The target was a winged helix-turn-helix transcriptional regulator from Candidatus Thermoplasmatota, or possibly one domain of it: MRISARSKVGRILKAIQDNYPISVSELSKLLGMGERELKSILNELEKRGIIGLDVLPDKAYPRILVPLSFYEASEEQRRFVKRRKRKKVRELPGYL

The starting binder was a nanobody of 122 residues: QVQLQESGGGLVQPGGSLTLSCAASGYTDRIEFMGWFRQAPGKENEGVAAIFYKNDYKTYADSVKGRFTISRDNAKDTVYLRMNSLKPEDTAIYYCASRVRISPRGVSEMYWGQGTQVTVSS

This is the structural model for those sequences.
């Protein structure tokens, strides 16, 4: 799945990927997003098979179910930026 | 495919202790978490305790905090639930469960054991 890292859904998915295991309530705080709005989006993503929700003893924990590919600009901005790839992209430390 | 084998259930007096074991076998390299769920007669299944393999983060139901301890033995792919100060309301069938990644593409499945009965007589 290709998605803009700047979109609301892109920010949610990247936060899950980068911080797993993370609860829905912790994700709400990290993103500065209301829990009701976040839960609505997560439910839609679950219906699409993009995430799963594990209800564990204390909290619910979203997990990524599909490969993700993030791009930095909105769809409308991609044509202005695609010729200038960032050469300083490196492997992130400490996570494989 | 992963198989889960539970043991350690039984009958105990209130205030007593039991330790449940869950041994995992098969494709255990991709376990994301293991945990214990329980179901009492006429009630829905509820989570009791779980441990995430990535960082050993442990979570407990409020009703068991301070009385139950989850732990694992990395050498044996075994998870334990030590239950102290048992109460009649802890009476249930206890199921081991595991979330296991089965594909490099992020597909995972939940595997369940057969269940073990814990009975706390009042």
């Amino acid at each position: 799945m290709r998605i803009s890292a700047r979109s609301k859904v892109g920010r949610i998915l990247k936060a899950i990927q980068d911080n797993y295991p993370i609860s829905v309530s912790e994700l709400s705080k990290l993103l500065g997003m209301g829990e009701r709005e976040l839960k609505s989006i997560l439910n839609e993503l679950e219906k699409r098979g993009i995430i799963g929700l594990d209800v564990l003893p204390d909290k619910a924990y979203p997990r990524i179910l599909v490969p993700l590919s993030f791009y930095e600009a909105s769809e409308e901005q991609r044509r202005f930026v695609k010729r200038r790839k960032r050469k300083k992209v490196r492997e992130l430390p400490g996570y494989l | 495919q992963v198989q889960l084998q539970e043991s350690g259930g039984g009958l105990v007096q209130p205030g007593g202790s039991l330790t449940l074991s869950c041994a995992a076998s098969g494709y255990t390299d991709r376990i994301e978490f293991m945990g214990w769920f329980r179901q009492a007669p006429g009630k829905e299944n509820e989570g009791v305790a779980a441990i995430f393999y990535k960082n050993d983060y442990k979570t407990y139901a409020d009703s068991v905090k301070g009385r139950f301890t989850i732990s694992r033995d990395n050498a044996k792919d075994t998870v334990y639930l030590r239950m102290n100060s048992l109460k009649p309301e802890d009476t249930a069938i206890y199921y081991c469960a595991s979330r296991v990644r089965i594909s490099p593409r992020g597909v995972s499945e939940m595997y369940w054991g057969q269940g073990t009965q814990v009975t706390v007589s009042s």

The site comprised target strand residues D54, V55, L56, K59, Y61, R63 and I64, with loop residues Y20, P21, P57, D58 and L65. Numbering runs sequentially along each chain and follows no antibody scheme. All structures and binding changes here came from a computational model, and none was measured.

At the start, binder F33 in CDR1 lay against target D54 and L56, while CDR2 covered target Y20, P21, L56, D58 and Y61. In CDR3, R99 formed a salt bridge with target D54, and S108 hydrogen-bonded to target R63. Each variant was compared with the best design up to that point, called the parent sequence.

For E32I, in CDR1, the predicted change in binding was an increase. The glutamate had only grazed target Y20 and R63, whereas isoleucine packed against R63. Arginine has a hydrocarbon stem beneath its charged tip, which may suit a nonpolar neighbour. Elsewhere, binder T59 exchanged a hydrogen bond to target D58 for one to target Y61, and binder A61 reached target P57. This variant became the parent sequence.

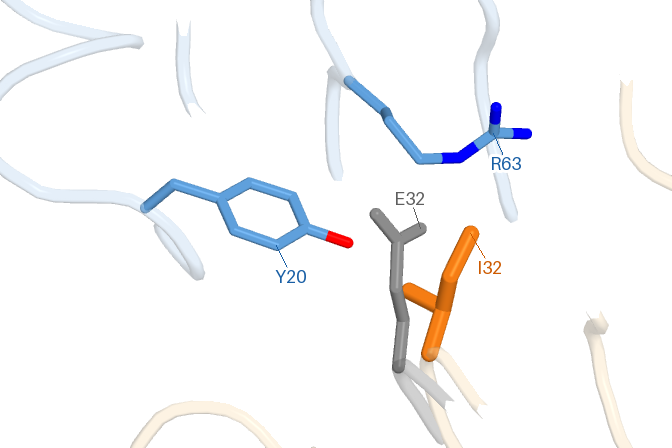
E32I beside target Y20 and R63, with the old side chain gray, the new one orange and target residues blue. Each close-up shows one of several predicted models, with close polar atoms joined by dashes; the discussion ignores those that don't recur across predictions.

Following R99K, the binder was expected to hold the target about as tightly as the parent sequence. Lysine kept the salt bridge to target D54 and stayed near the like-charged target R63, though it no longer packed there. Either positive side chain seemed adequate, and the parent sequence kept R99.

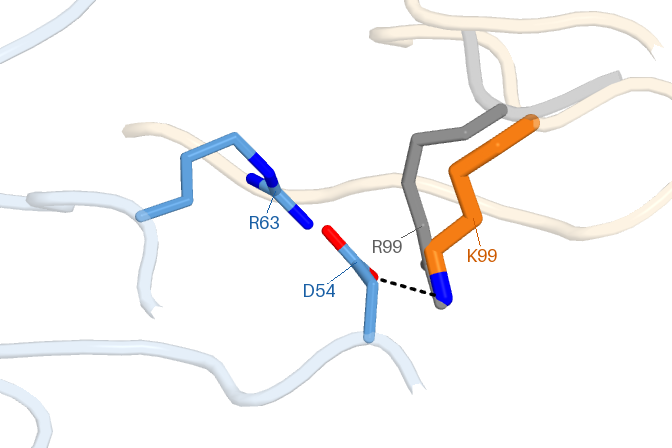
R99K beside target D54 and R63.

The binder with F33V, T59W and S108E was predicted to fall far short of the parent sequence. It could not be placed reliably on the target, so its contacts were unknown. Valine removed the ring that had rested on target D54 and L56, and tryptophan added bulk where threonine had fitted against target L56, P57 and Y61. Both could have hurt, but no single substitution could be blamed.

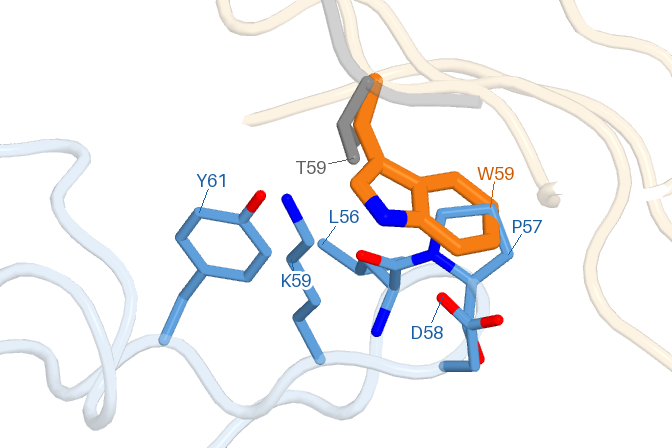
T59W laid onto the earlier design's pose, near target L56, P57, D58, K59 and Y61.

Introducing F52W in CDR2 gave a decline in modelled binding. Like phenylalanine, tryptophan touched target Y20, P21, L56 and Y61, and it even added a hydrogen bond to Y20. The contacts did not explain the loss, a reminder that an extra bond need not improve a design.

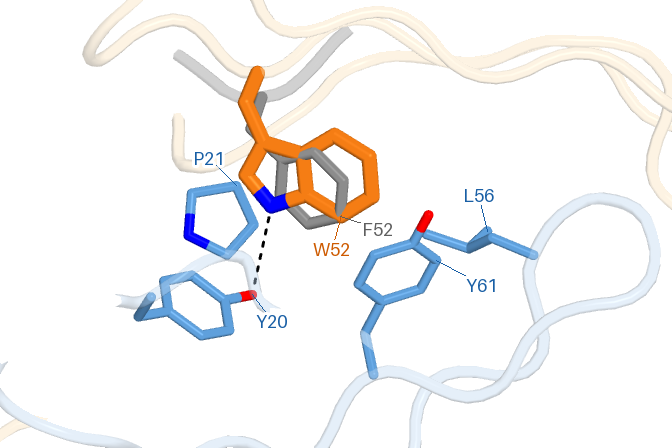
F52W among target Y20, P21, L56 and Y61.

Per the model, combining F33L, Y57F and R99H probably lowered affinity by a wide margin. Binder L33 and F57 kept their predecessors' partners. H99 touched target D54 and hydrogen-bonded to the backbone of target V55, but the salt bridge was gone, as expected of a mostly uncharged side chain. Binder T59 also stopped packing against target Y61. The missing charge pair was a plausible cause, though it was not tested alone.

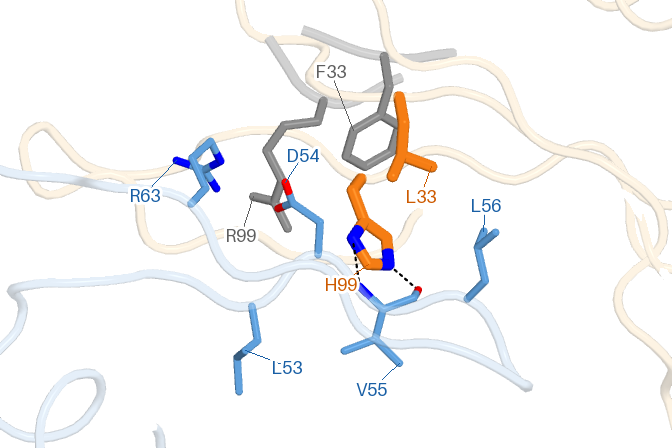
R99H and F33L near target D54, V55, L56 and R63.

In predicted binding, the Y57W variant was impaired. The CDR2 tyrosine had rested on both target P21 and Y61, and tryptophan kept only P21. The larger ring may have fitted poorly beside target Y61, and new contacts from binder I32 and N55 evidently did not compensate.

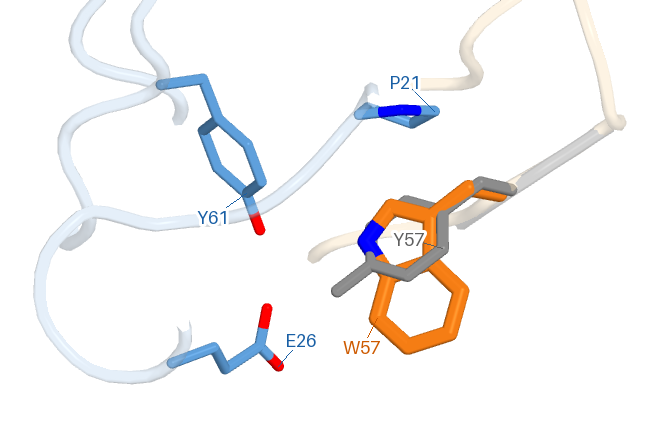
Y57W near target P21, E26 and Y61.

For Y57K, T59E and R99Y together, the computed change in binding was a large decrease. No trustworthy arrangement of the complex emerged. The variant put charges at two positions that had packed against target Y61 and removed the positive partner of target D54, any of which might have contributed.

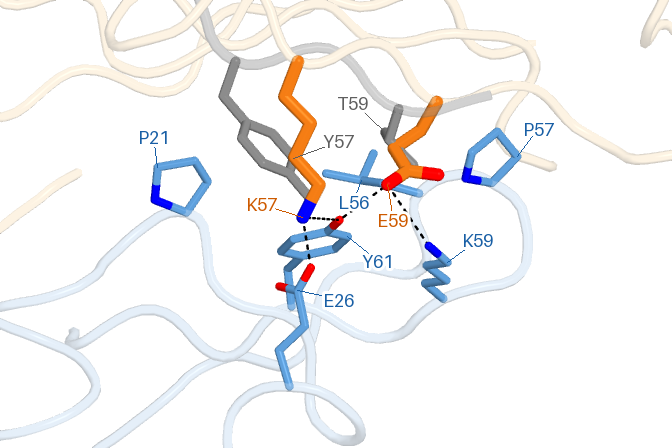
T59E and Y57K near target P21, L56, P57, K59 and Y61.

Following I32R, the binder was expected to bind much less tightly. Arginine gave up the packing against target R63 and only brushed target Y20, while binder A61 lost touch with target P57. A positive charge close to target R63 was probably a poor replacement for a nonpolar contact.

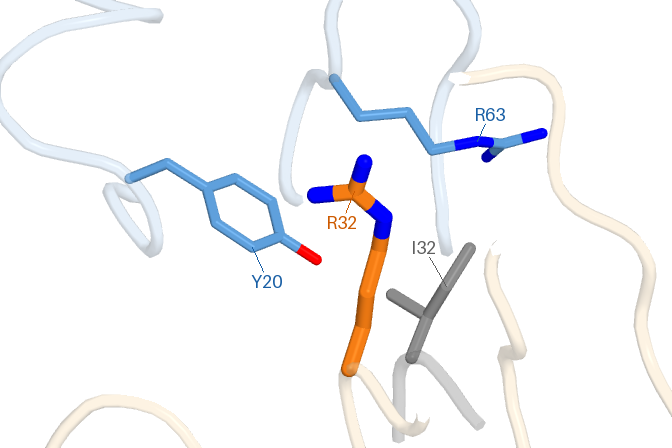
I32R beside target Y20 and R63.

The binder with Y57P greatly underperformed the parent sequence in the model. Proline still touched target P21 but not Y61. The effects spread along CDR2: T59 lost its hydrogen bond and packing with target Y61, and F52 lost target Y20. Proline restricts the backbone and may have reshaped this stretch, at a cost that new bonds to target D58 did not repay.

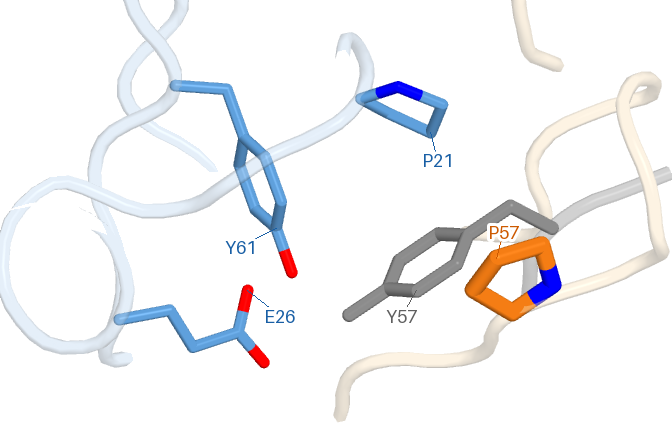
Y57P near target P21, E26 and Y61.

Introducing R101K in CDR3 gave no appreciable shift in predicted binding. Arginine had made marginal contact with target L96, and lysine found no consistent partner, so there was probably little to lose. Although binder K54 and T59 gained hydrogen bonds to the target backbone, the substitution was not carried forward.

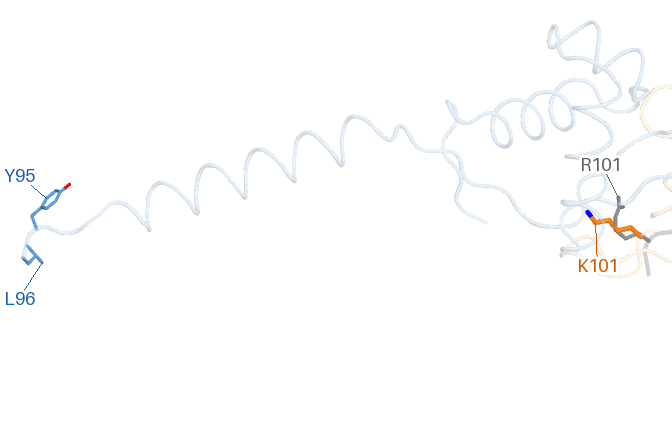
R101K near target Y95 and L96.

Per the model, S108D probably raised affinity. In the parent sequence, the serine only skimmed target R63. Aspartate packed against that arginine and formed a salt bridge with it. A negative charge plausibly suited this spot because binder R99, and now R101, also brought positive charge close to target R63. Binder I32 gained contact with target Y20 as well. The parent sequence now carried E32I and S108D.

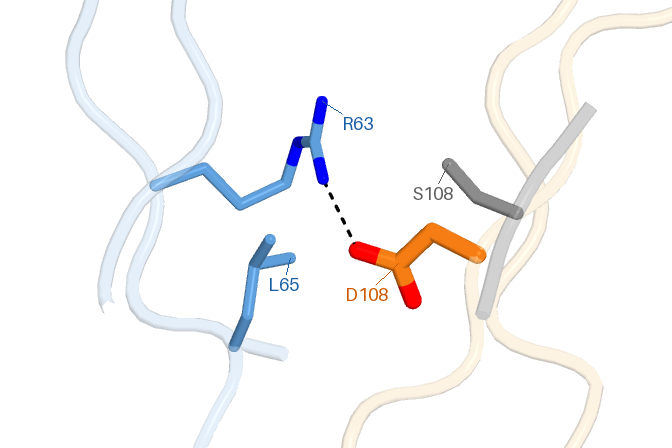
S108D beside target R63 and L65.

As for modelled binding, the I32K variant was severely impaired. Lysine kept the contact with target Y20 but lost the one with target R63. This echoed I32R and strengthened the inference that the position was best filled by an uncharged side chain able to lie against the target arginine.

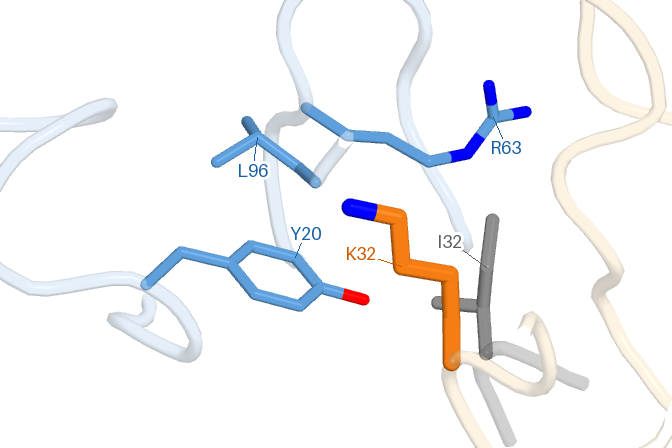
I32K near target Y20, R63 and L96.

For T59K, the predicted change in binding was a steep decrease. Threonine had nestled against target L56, P57 and Y61, hydrogen-bonding to Y61 and to the L56 backbone. Lysine traded all of this for contact with target D58, and binder I32, A50 and Y57 each lost a partner. The long, charged chain apparently could not use the space that a short hydroxyl-bearing one had filled.

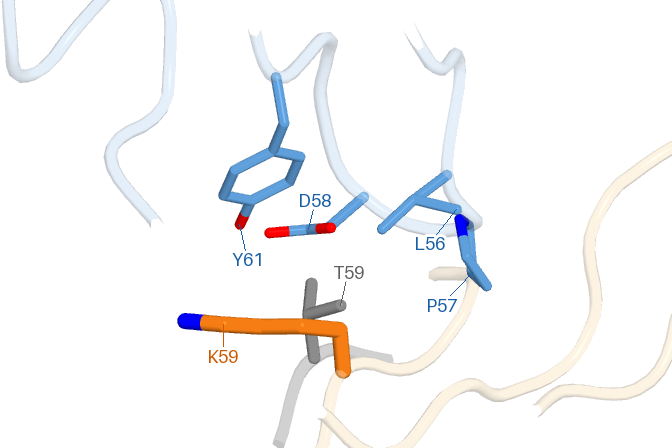
T59K among target L56, P57, D58 and Y61.

Following A50L, Y57H and R99K together, the binder was expected to bind more tightly. Leucine offered target L56 a larger nonpolar partner than alanine had. Histidine preserved the tyrosine's contact with target P21 and the hydrogen bond it had by then made to target Y61, while lysine preserved the salt bridge to target D54. Binder F33 and F52 came away from target L56, but framework residues E46, Y60 and D62 gained contacts with target P57, K59 and D58, respectively. R99K alone had been neutral in an earlier parent sequence, which hinted at the other two substitutions without isolating either. All three were carried forward.

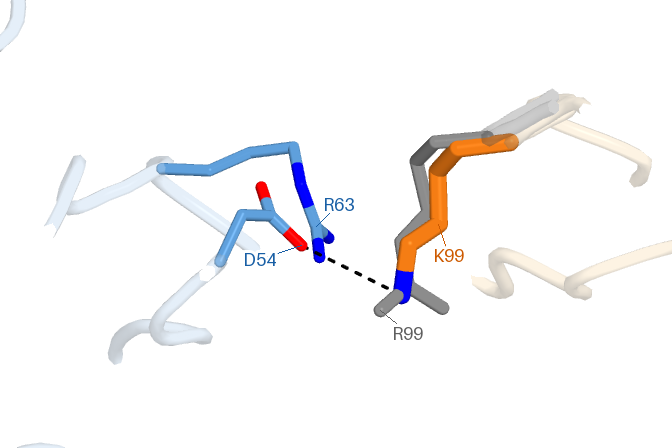
R99K with target D54 and R63.

The binder with R105K roughly matched the parent sequence in predicted binding. Both side chains at this CDR3 position made only glancing contact with target L65, and the charge was conserved. R105 was retained.

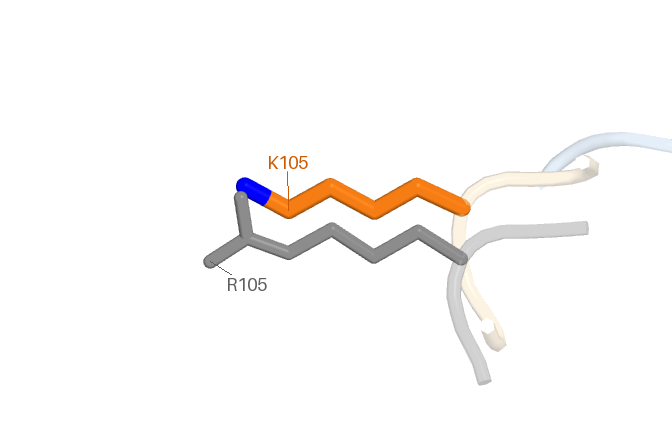
R105K, with no target residue close enough to be drawn.

Introducing F33P gave a sharp decline in computed binding. Phenylalanine had lain against target D54, and the proline variant could not be positioned with confidence. Loss of the aromatic ring or distortion of CDR1 could have been responsible.

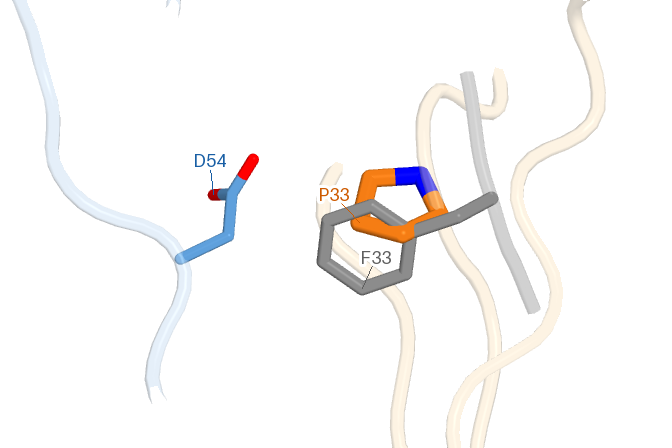
F33P beside target D54.

The best design overall carried E32I, A50L, Y57H, R99K and S108D, and was predicted to bind far better than the start, with a confidently modelled interface: QVQLQESGGGLVQPGGSLTLSCAASGYTDRIIFMGWFRQAPGKENEGVALIFYKNDHKTYADSVKGRFTISRDNAKDTVYLRMNSLKPEDTAIYYCASKVRISPRGVDEMYWGQGTQVTVSS

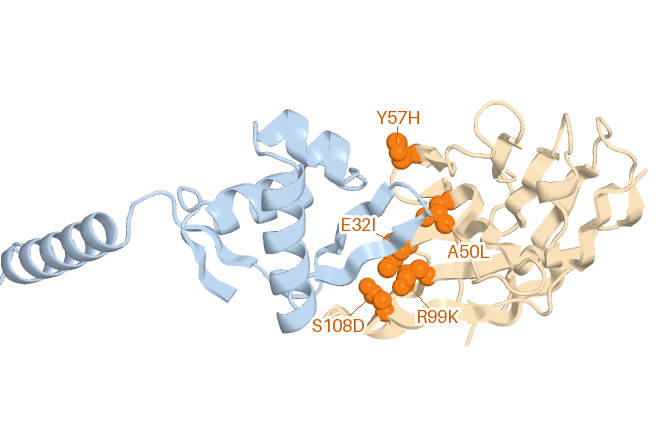
The whole final complex, with the target pale blue, the binder pale orange and side chains that differ from the start as orange spheres.

Around target D54 and R63, the predictions favored complementary charges supported by packing: lysine or arginine at binder position 99 for D54, aspartate at 108 for R63, and nonpolar isoleucine at 32 against target R63 and Y20. Across target P21, L56 and Y61, they favored a closely fitted CDR2, with phenylalanine at 52, a small hydrogen-bonding threonine at 59, and a ring at 57 that still reached Y61, such as tyrosine or histidine. Leucine at binder position 50 belonged to the best combination, and F33 was worth keeping, since every variant that replaced it fared much worse, although only proline was tried alone.

The predictions argued against positive side chains at binder positions 32 and 59, tryptophan at 52 or 57, and proline at 33 or 57. Less directly, they also argued against giving up the positive charge at 99. At the peripheral positions 101 and 105, arginine and lysine served about equally well.